# Mutating a nanobody against a helix-turn-helix regulator

The target, a helix-turn-helix transcriptional regulator from Verrucomicrobiae (possibly one domain of it): MPKVSAHTSPATRAALAHFAALLRIRRKERNLKLDELADRLGVSIPTVRKMLEGSPSVAAGTYFQAAHLLGVPLFDPDSDRLAATATRAAEIDALLPQRIRTRKVVIDDDF

The starting nanobody (VHH): QVQLQESGGGLVQAGGSLRLSCAASGSIIRLDDAGWYRQAPGKQRELVAISFSDGLLYYADSVKGRFTISRDNAKNTVYLQMNSLKPEDTAVYYCNADIRESPNGEYDYWGQGTQVTVSS

Here is the predicted structure of the unmutated complex.
């Protein structure tokens, strides 16, 4: 059972509200149906609704998977760029025989 | 059988105003996130504005300051007030809404669209 929201700080609630707002906007921009998103996340439609409203009771893994599916950066400015760049670089390197792999795409932990 | 019906489109001169309405009908427990998209000829449909169920509003940059979205939950209706209209606002405007029909069933619906034409 999730912790009672009375112990969630105002800053934490604001962060969840902001993250959820990004998820909601991206879902609408991409015209992804609620049931389709629920299926891809492996959760129920009510759980998707709670997530889109920023509920602290939704598992972090569900939030992160939704951000991945919807293209919302998971962490500030380098983490999503890093993950996307690393994945793209690995895919390109596998397809282009003479391509020099660029594993270190200015990666740091300045998050 | 949930349906969305747009109204209020039409022809208007640049600088003018129009108010669009989108009424949801049918077996509805709750109207959640609802908003407006538009599609100009030869272009991809784009998000214009959303009224989220918790009161958050979203506007595309191209319409900020000119368009205002609002809702009346008692009537299951969403409105788009469009002011200072420009020829580039010419498009078919579509309503989209997430509608809860049952405790575990919530689905998104589209209206048929309403034409907005802004003449110079």
């Amino acid at each position: 059972m999730p912790k009672v929201s009375a112990h969630t700080s105002p800053a934490t609630r604001a962060a969840l509200a902001h993250f959820a707002a990004l998820l909601r906007i991206r879902r609408k921009e991409r015209n992804l149906k609620l049931d389709e998103l629920a299926d891809r996340l492996g959760v129920s439609i009510p759980t998707v609704r709670k997530m889109l409203e920023g509920s602290p009771s939704v598992a972090a893994g569900t939030y992160f998977q939704a951000a991945h599916l919807l293209g919302v950066p998971l962490f500030d400015p380098d983490s999503d760029r890093l993950a996307a760049t690393a994945t793209r670089a690995a895919e390109i390197d596998a397809l282009l025989p003479q391509r020099i792999r660029t594993r270190k795409v200015v990666i740091d932990d300045d998050f | 059988q949930v349906q969305l019906q747009e109204s209020g489109g039409g022809l208007v001169q640049a600088g003018g105003s129009l108010r669009l309405s989108c009424a949801a009908s049918g077996s509805i427990i709750r109207l959640d996130d609802a908003g407006w998209y538009r599609q100009a000829p030869g272009k991809q449909r784009e998000l214009v504005a959303i009224s989220f169920s918790d009161g958050l509003l979203y506007y595309a940059d191209s319409v900020k300051g000119r368009f205002t979205i609002s809702r009346d939950n008692a009537k299951n209706t969403v409105y788009l007030q469009m002011n200072s209209l420009k020829p580039e606002d010419t498009a078919v405007y579509y309503c989209n809404a997430d509608i809860r029909e049952s405790p575990n069933g919530e689905y998104d619906y589209w209206g048929q669209g309403t034409q907005v034409t802004v003449s110079s």

The site was largely helical and rich in positive charge. One target helix presented Arg24, Ile25, Arg27, Lys28 and Glu29, followed by Asn31 and Lys33 in a loop, then Leu34. Farther along lay Pro46, Arg49 and Glu53. The nanobody met this surface with all three CDRs and part of its framework. Residues are numbered sequentially along each chain, not by an antibody scheme.

All structures and outcomes here were computed, and none was checked by experiment. Each variant was built on the best design so far, called the working design, and compared with it.

## A97L

Predicted affinity decreased with A97L in CDR3. Ala97 had only grazed the target's Lys28, and leucine found no stable contact. The contacts leave the loss unexplained, though extra bulk may have disturbed the neighbouring binder residues Asn96 and Asp98, which both engaged that lysine.

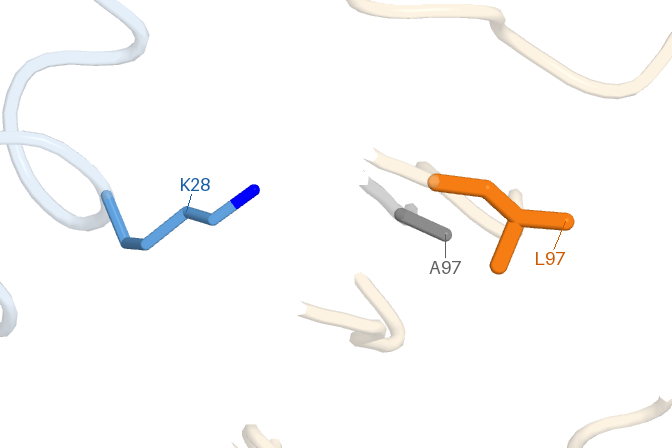
A97L near Lys28, with the old side chain in gray, the new one in orange and target residues in blue. These views use one predicted model apiece and draw its polar contacts as dashes; a bond that most other predictions lack is treated as absent in the text.

## D33W/D98W

Together, D33W and D98W were predicted to impair binding severely. Asp33 in CDR1 had formed a salt bridge with the target's Arg49, while Asp98 in CDR3 paired with Arg27, Lys28 and Arg49 and rested against Leu34. With bulky, neutral rings replacing both carboxylates, the nanobody could not be placed reliably. The pair did not show how much each mutation cost.

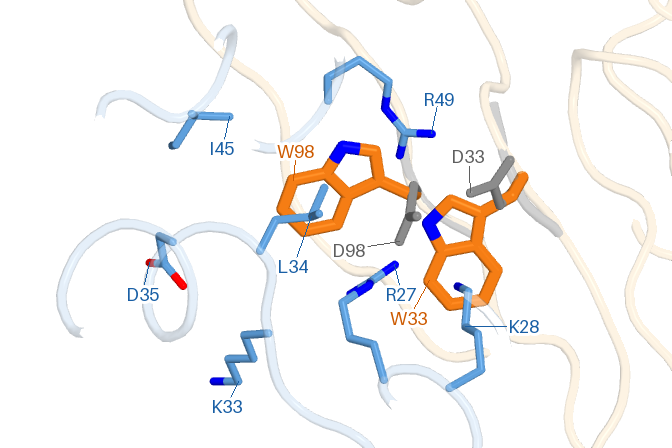
D33W/D98W laid onto the earlier pose, with target residues including Arg27, Lys28, Leu34 and Arg49.

## E106D

The conservative CDR3 mutation E106D came out behind in the prediction. Like glutamate, aspartate touched the target's Leu34 and paired with Arg49, but the binder's Asp33 and Asp98 lost their salt bridges to that arginine, and Asp32 stopped packing against it. The shorter side chain probably held Arg49 in a position less suited to its other partners.

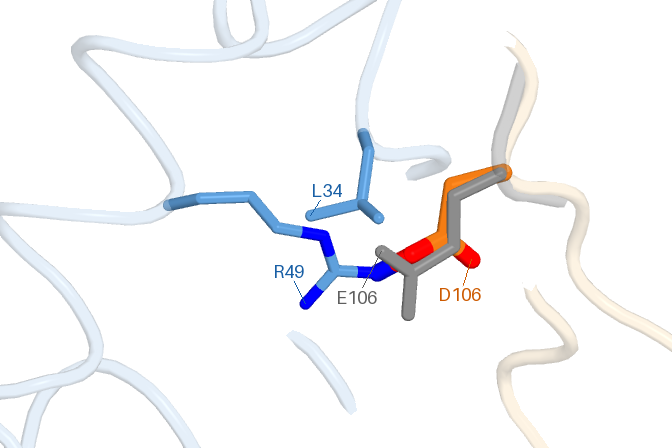
E106D beside target Leu34 and Arg49, with the old binder laid onto the new pose.

## S53R/N104D

Predicted affinity increased with S53R/N104D, which became the working design. In CDR2, Ser53 had hydrogen-bonded to the target's Glu53, whereas arginine kept no lasting contact. In CDR3, Asn104 had leaned on the target's Pro46, and aspartate only brushed Ile45 and Pro46. The binder's Arg30 also came close to the like-charged target Arg49. These contacts do not explain the gain, and neither mutation can be credited alone.

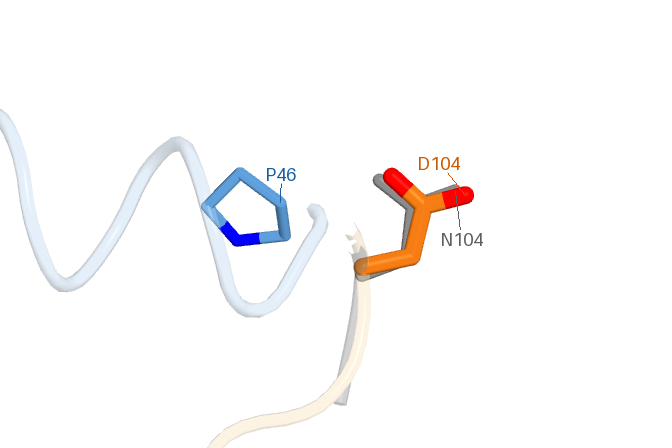
N104D beside target Pro46.

## D32L

D32L in CDR1 was expected to hurt badly. Asp32 had lain against the target's Arg49 and formed a salt bridge with it, despite the nearby negative charge of Glu53. Leucine, similar in shape but uncharged, held no contact. The pose shifted, breaking the salt bridges from binder Asp33 to Arg49 and from binder Arg30 to Glu53. Asp32 therefore seemed to anchor this part of CDR1.

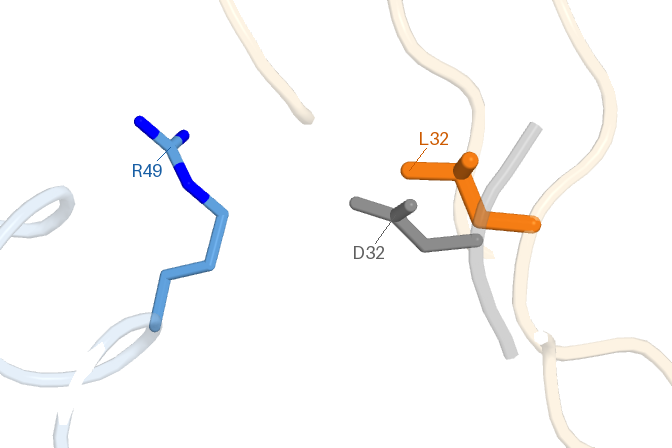
D32L beside target Arg49.

## Y58D/D108Y

Y58D/D108Y fell far behind in the prediction. Tyr58 in CDR2 had covered the target's Ile25 and hydrogen-bonded to Glu29. Asp108 in CDR3 had packed against the target's Lys33 and accepted a hydrogen bond from the Leu34 backbone. The variant had no dependable pose. An acid near Glu29 could be repelled, and a ring could crowd the backbone at Leu34, but the two effects were not separated.

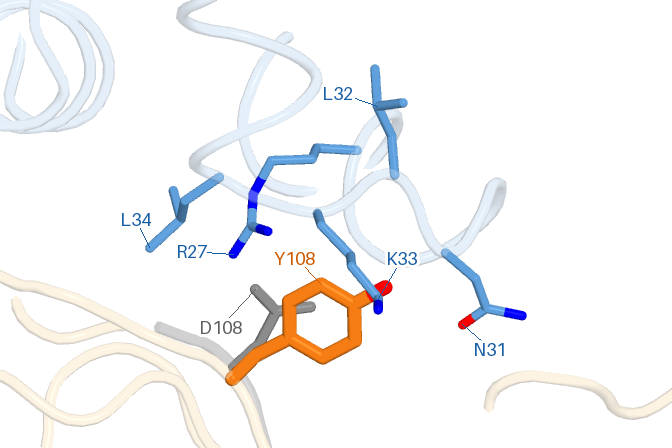
D108Y laid onto the earlier pose, with target Arg27, Asn31, Leu32, Lys33 and Leu34.

## D98E

Lengthening the acid with D98E decreased predicted affinity. Glutamate still paired with the target's Arg27 and Lys28 but gave up Arg49 and Leu34. As the pose shifted, binder Asp33 picked up Lys28, and binder Arg30 lost its salt bridge to Glu53. Charge alone was apparently not enough: the short aspartate seemed to put the carboxylate where all the surrounding basic side chains could reach it.

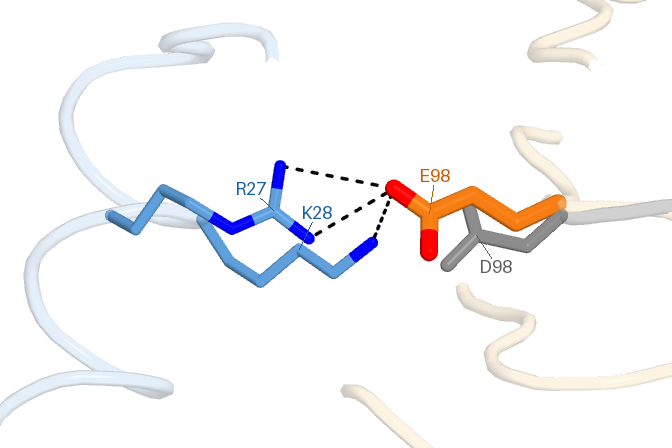
D98E with target Arg27 and Lys28, the old binder laid onto the new pose.

## Y59R/D104G

Predicted affinity was essentially unchanged by Y59R/D104G, and the working design stayed as it was. Neither tyrosine nor arginine at CDR2 position 59 engaged the target, and Gly104 skimmed the target's Ile45 and Pro46 much as aspartate had. Unless the mutations offset each other, the acid at 104 was contributing little.

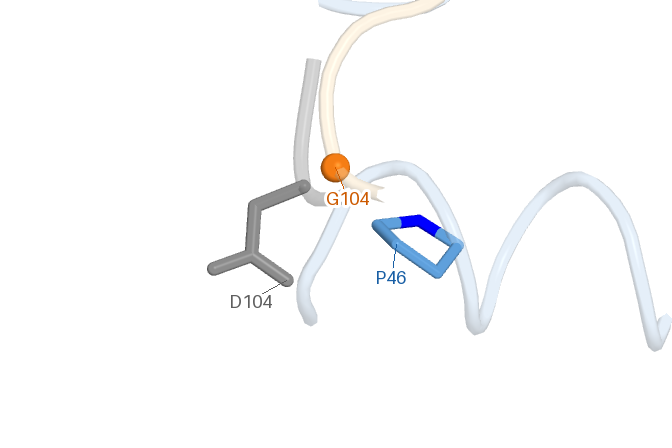
D104G beside target Pro46.

## Y59I

Y59I was expected neither to help nor to hurt, and was not kept. Isoleucine, like tyrosine, made no persistent contact with the target. The neighbouring binder residue Tyr58 lost its hydrogen bond to the target's Glu29 at no evident cost.

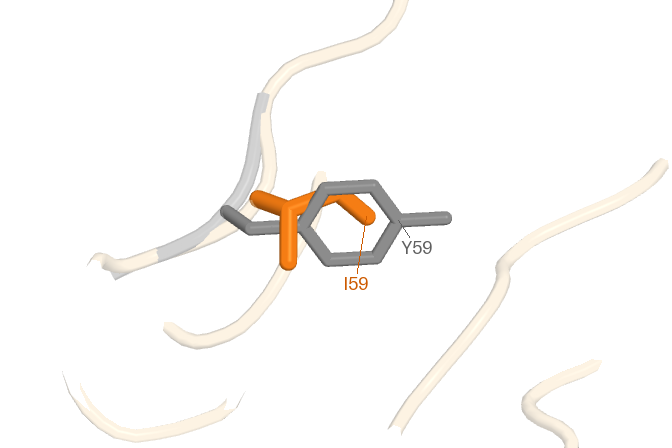
Y59I, with no target residue close enough to be drawn.

## Y58N

With Y58N, the variant came out about level in the prediction and was likewise set aside. Asparagine still packed against the target's Ile25 but lacked the hydrogen bond to Glu29. Both that bond and the aromatic ring thus appeared dispensable.

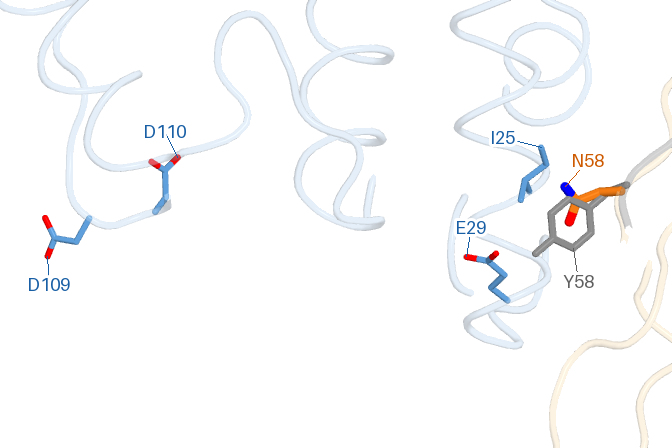
Y58N with target Ile25, Glu29, Asp109 and Asp110.

## D32G/D108S

D32G/D108S sharply decreased predicted affinity, and no trustworthy pose emerged. The mutations removed the acids that had met the target's Arg49 on one side and Lys33 and the Leu34 backbone on the other. Glycine and serine are small, so missing interactions are a likelier cause than crowding. Given the D32L result, losing Asp32 might have sufficed, leaving the effect of Ser108 uncertain.

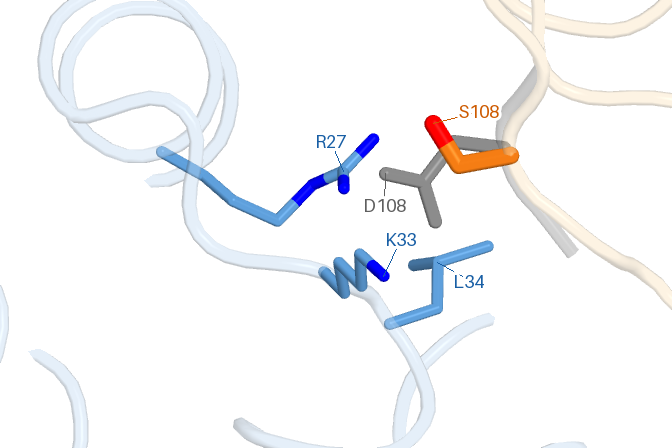
D108S laid onto the earlier pose, with target Arg27, Lys33 and Leu34.

## F52G

F52G in CDR2 was predicted to improve binding and became the working design. Phe52 had packed against the target's Arg24 and Ile25, whereas glycine scarcely reached Arg24. Its neighbours in the binder took over: Ile50 gained contact with Ile25, Leu56 moved from Ala21 to Arg24, and Asp33 switched its salt bridge from Arg49 to Arg24. The ring, for all its contacts, may have blocked a better arrangement around Arg24, and glycine's flexible backbone could also have helped.

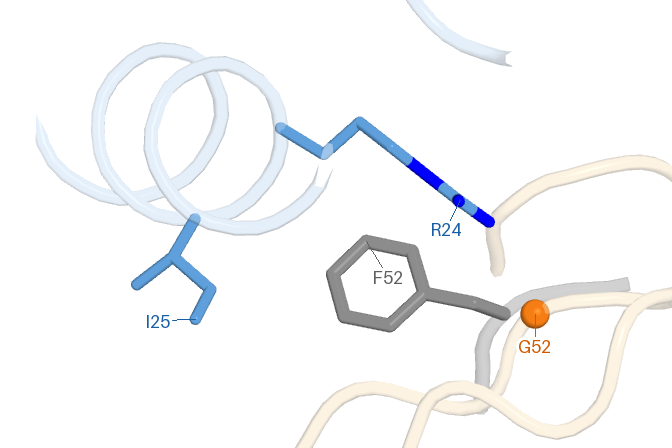
F52G beside target Arg24 and Ile25.

## D98W

On its own, D98W caused a large decrease in predicted affinity. Tryptophan lay against the target's Arg24 and Leu52, abandoning the aspartate's salt bridges to Arg27, Lys28 and Arg49. The pose shifted, and the binder's Arg30 and Asp32 lost their pairings with Glu53 and Arg49. New packing by binder Leu56 on Ala21 and Ile25 did not compensate, suggesting that nonpolar contact was a poor substitute for an acid here.

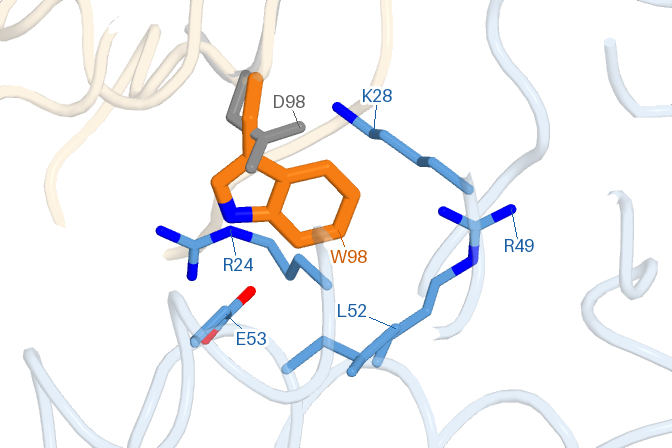
D98W with target Arg24, Lys28, Arg49, Leu52 and Glu53, the old binder laid onto the new pose.

## I50H

I50H in CDR2 was predicted to impair binding greatly. Ile50 had fitted against both Ile25 and Lys28 of the target. Histidine kept only Ile25, and the nanobody adopted a different pose. A branched aliphatic side chain probably suits isoleucine and the hydrocarbon stem of lysine better than a flat, polar ring does.

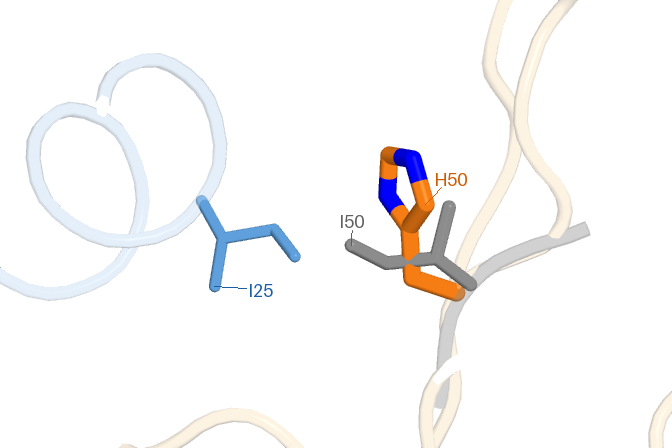
I50H beside target Ile25, with the old binder laid onto the new pose.

## E106D

In the background now carrying F52G/S53R/N104D, E106D was again expected to hurt. This time aspartate touched the target's Arg49 without forming a salt bridge and lost Leu34, against which binder Asp108 now packed. In both backgrounds, shortening the side chain cost charge pairing at Arg49, which suggests that glutamate's reach mattered.

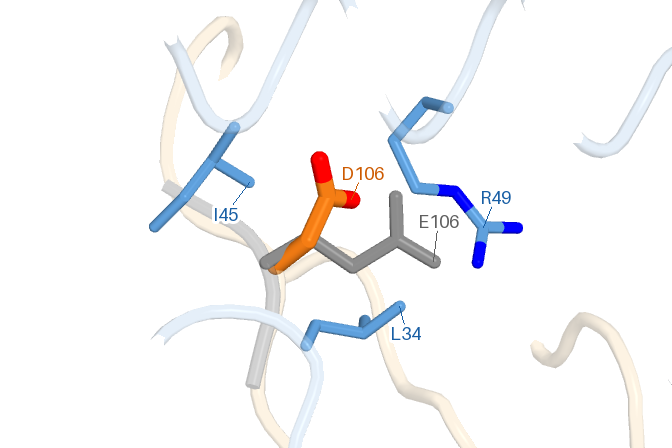
E106D with target Leu34, Ile45 and Arg49.

## Y107I/D108W

Predicted affinity decreased steeply with Y107I/D108W in CDR3, and the complex could not be modelled with confidence. Tyr107 had only lightly touched the target's Leu34 and Ile45. Asp108, besides meeting Lys33 and the Leu34 backbone, had by now formed a salt bridge with Arg27. Its replacement is the more plausible cause, although position 108 was never mutated alone.

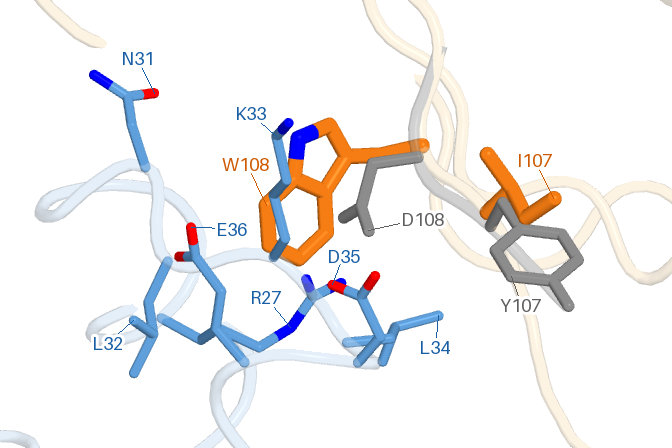
Y107I/D108W laid onto the earlier pose, with target residues including Arg27, Lys33 and Leu34.

## D98K/Y107H

D98K/Y107H came out far behind in the prediction, with no reliable pose. Lysine would put a positive charge among the target's Arg27, Lys28 and Arg49, turning attraction into repulsion. That fits the other losses at position 98, though replacing the peripheral Tyr107 may have contributed.

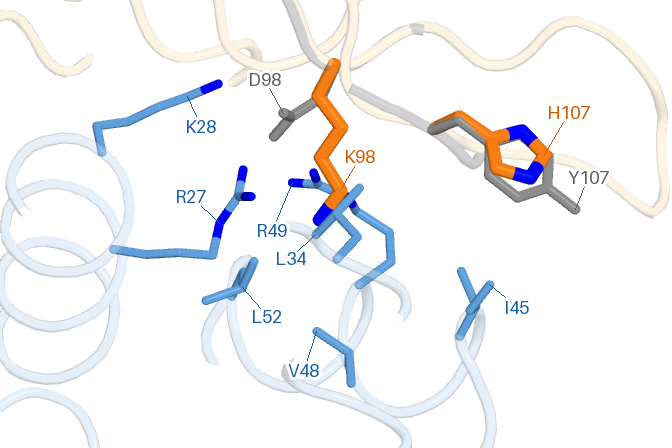
D98K/Y107H laid onto the earlier pose, with target residues including Arg27, Lys28, Leu34 and Arg49.

## A97Y/E106M

The CDR3 pair A97Y/E106M was predicted to impair binding. Tyr97 lost alanine's faint contact with the target's Lys28. Met106 packed against Leu34 and Arg49 but could not form glutamate's salt bridge, and binder Asp32 and Asp98 also lost theirs to Arg49. Added packing by binder residues 104, 107 and 108 did not make up the difference. Both positions had fared poorly when mutated singly, so either could be responsible.

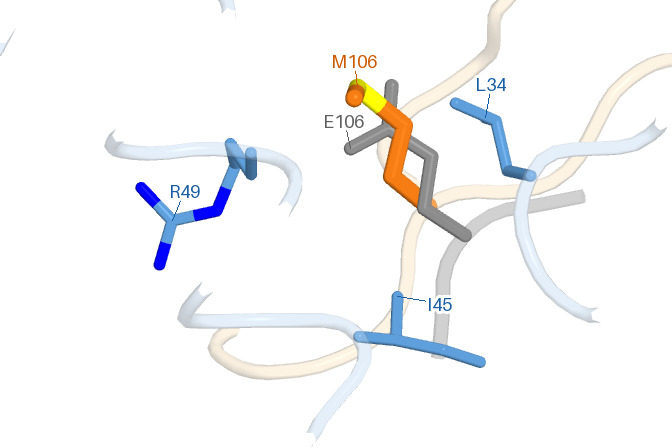
E106M with target Leu34, Ile45 and Arg49.

## I50H/R100L

I50H/R100L was expected to hurt considerably. In CDR3, Leu100 removed a positive charge that had sat close to the target's Arg49, but made no stable contact. His50 again kept Ile25 and lost Lys28. The pose shifted, giving framework Tyr37 and Leu47 new contacts with the target's Glu29 while binder Arg30 and Asp32 lost their salt bridges. Any relief from repulsion failed to rescue I50H.

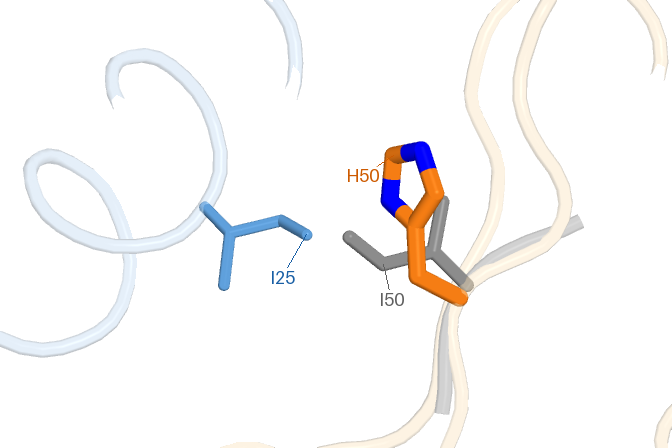
I50H beside target Ile25, with the old binder laid onto the new pose.

## The final design

The best design carried F52G/S53R/N104D: QVQLQESGGGLVQAGGSLRLSCAASGSIIRLDDAGWYRQAPGKQRELVAISGRDGLLYYADSVKGRFTISRDNAKNTVYLQMNSLKPEDTAVYYCNADIRESPDGEYDYWGQGTQVTVSS

Its predicted affinity was far higher than that of the starting nanobody, and its interface was modelled with confidence.

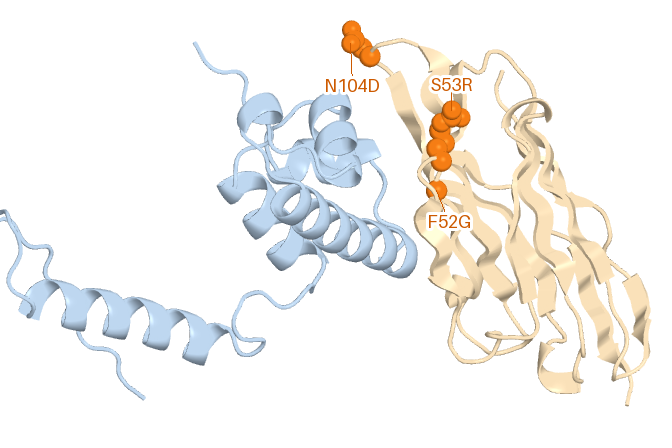
The final complex, with the target in pale blue, the binder in pale orange and the side chains that differ from the start as orange spheres.

## What this target wants from a binder

Above all, the predictions favored acids of the right length facing the target's basic residues. Binder position 98 needed aspartate, set among Arg27, Lys28 and Arg49. Asp32 and the longer Glu106 completed the pairing with Arg49. Asp108, against Arg27, Lys33 and the Leu34 backbone, also looked worth keeping, although that evidence came only from double mutants.

Along the target's Arg24 to Lys28 stretch, the predictions favored aliphatic Ile50 over histidine and glycine over phenylalanine at binder position 52, with Asp33, Asp54 and Leu56 gathered around Arg24. Framework Tyr37, Leu47 and Trp110 also contacted the target but were not varied. Position 58 tolerated asparagine, and positions 59 and 104 appeared permissive. S53R/N104D was favored as a pair, for reasons the contacts did not reveal.

The changes to avoid, by these predictions, were neutralizing, reversing or resizing the central acids, putting a polar ring at position 50, and adding bulk at position 97. Extra packing did not compensate when the salt bridges around the target's Arg49 were lost.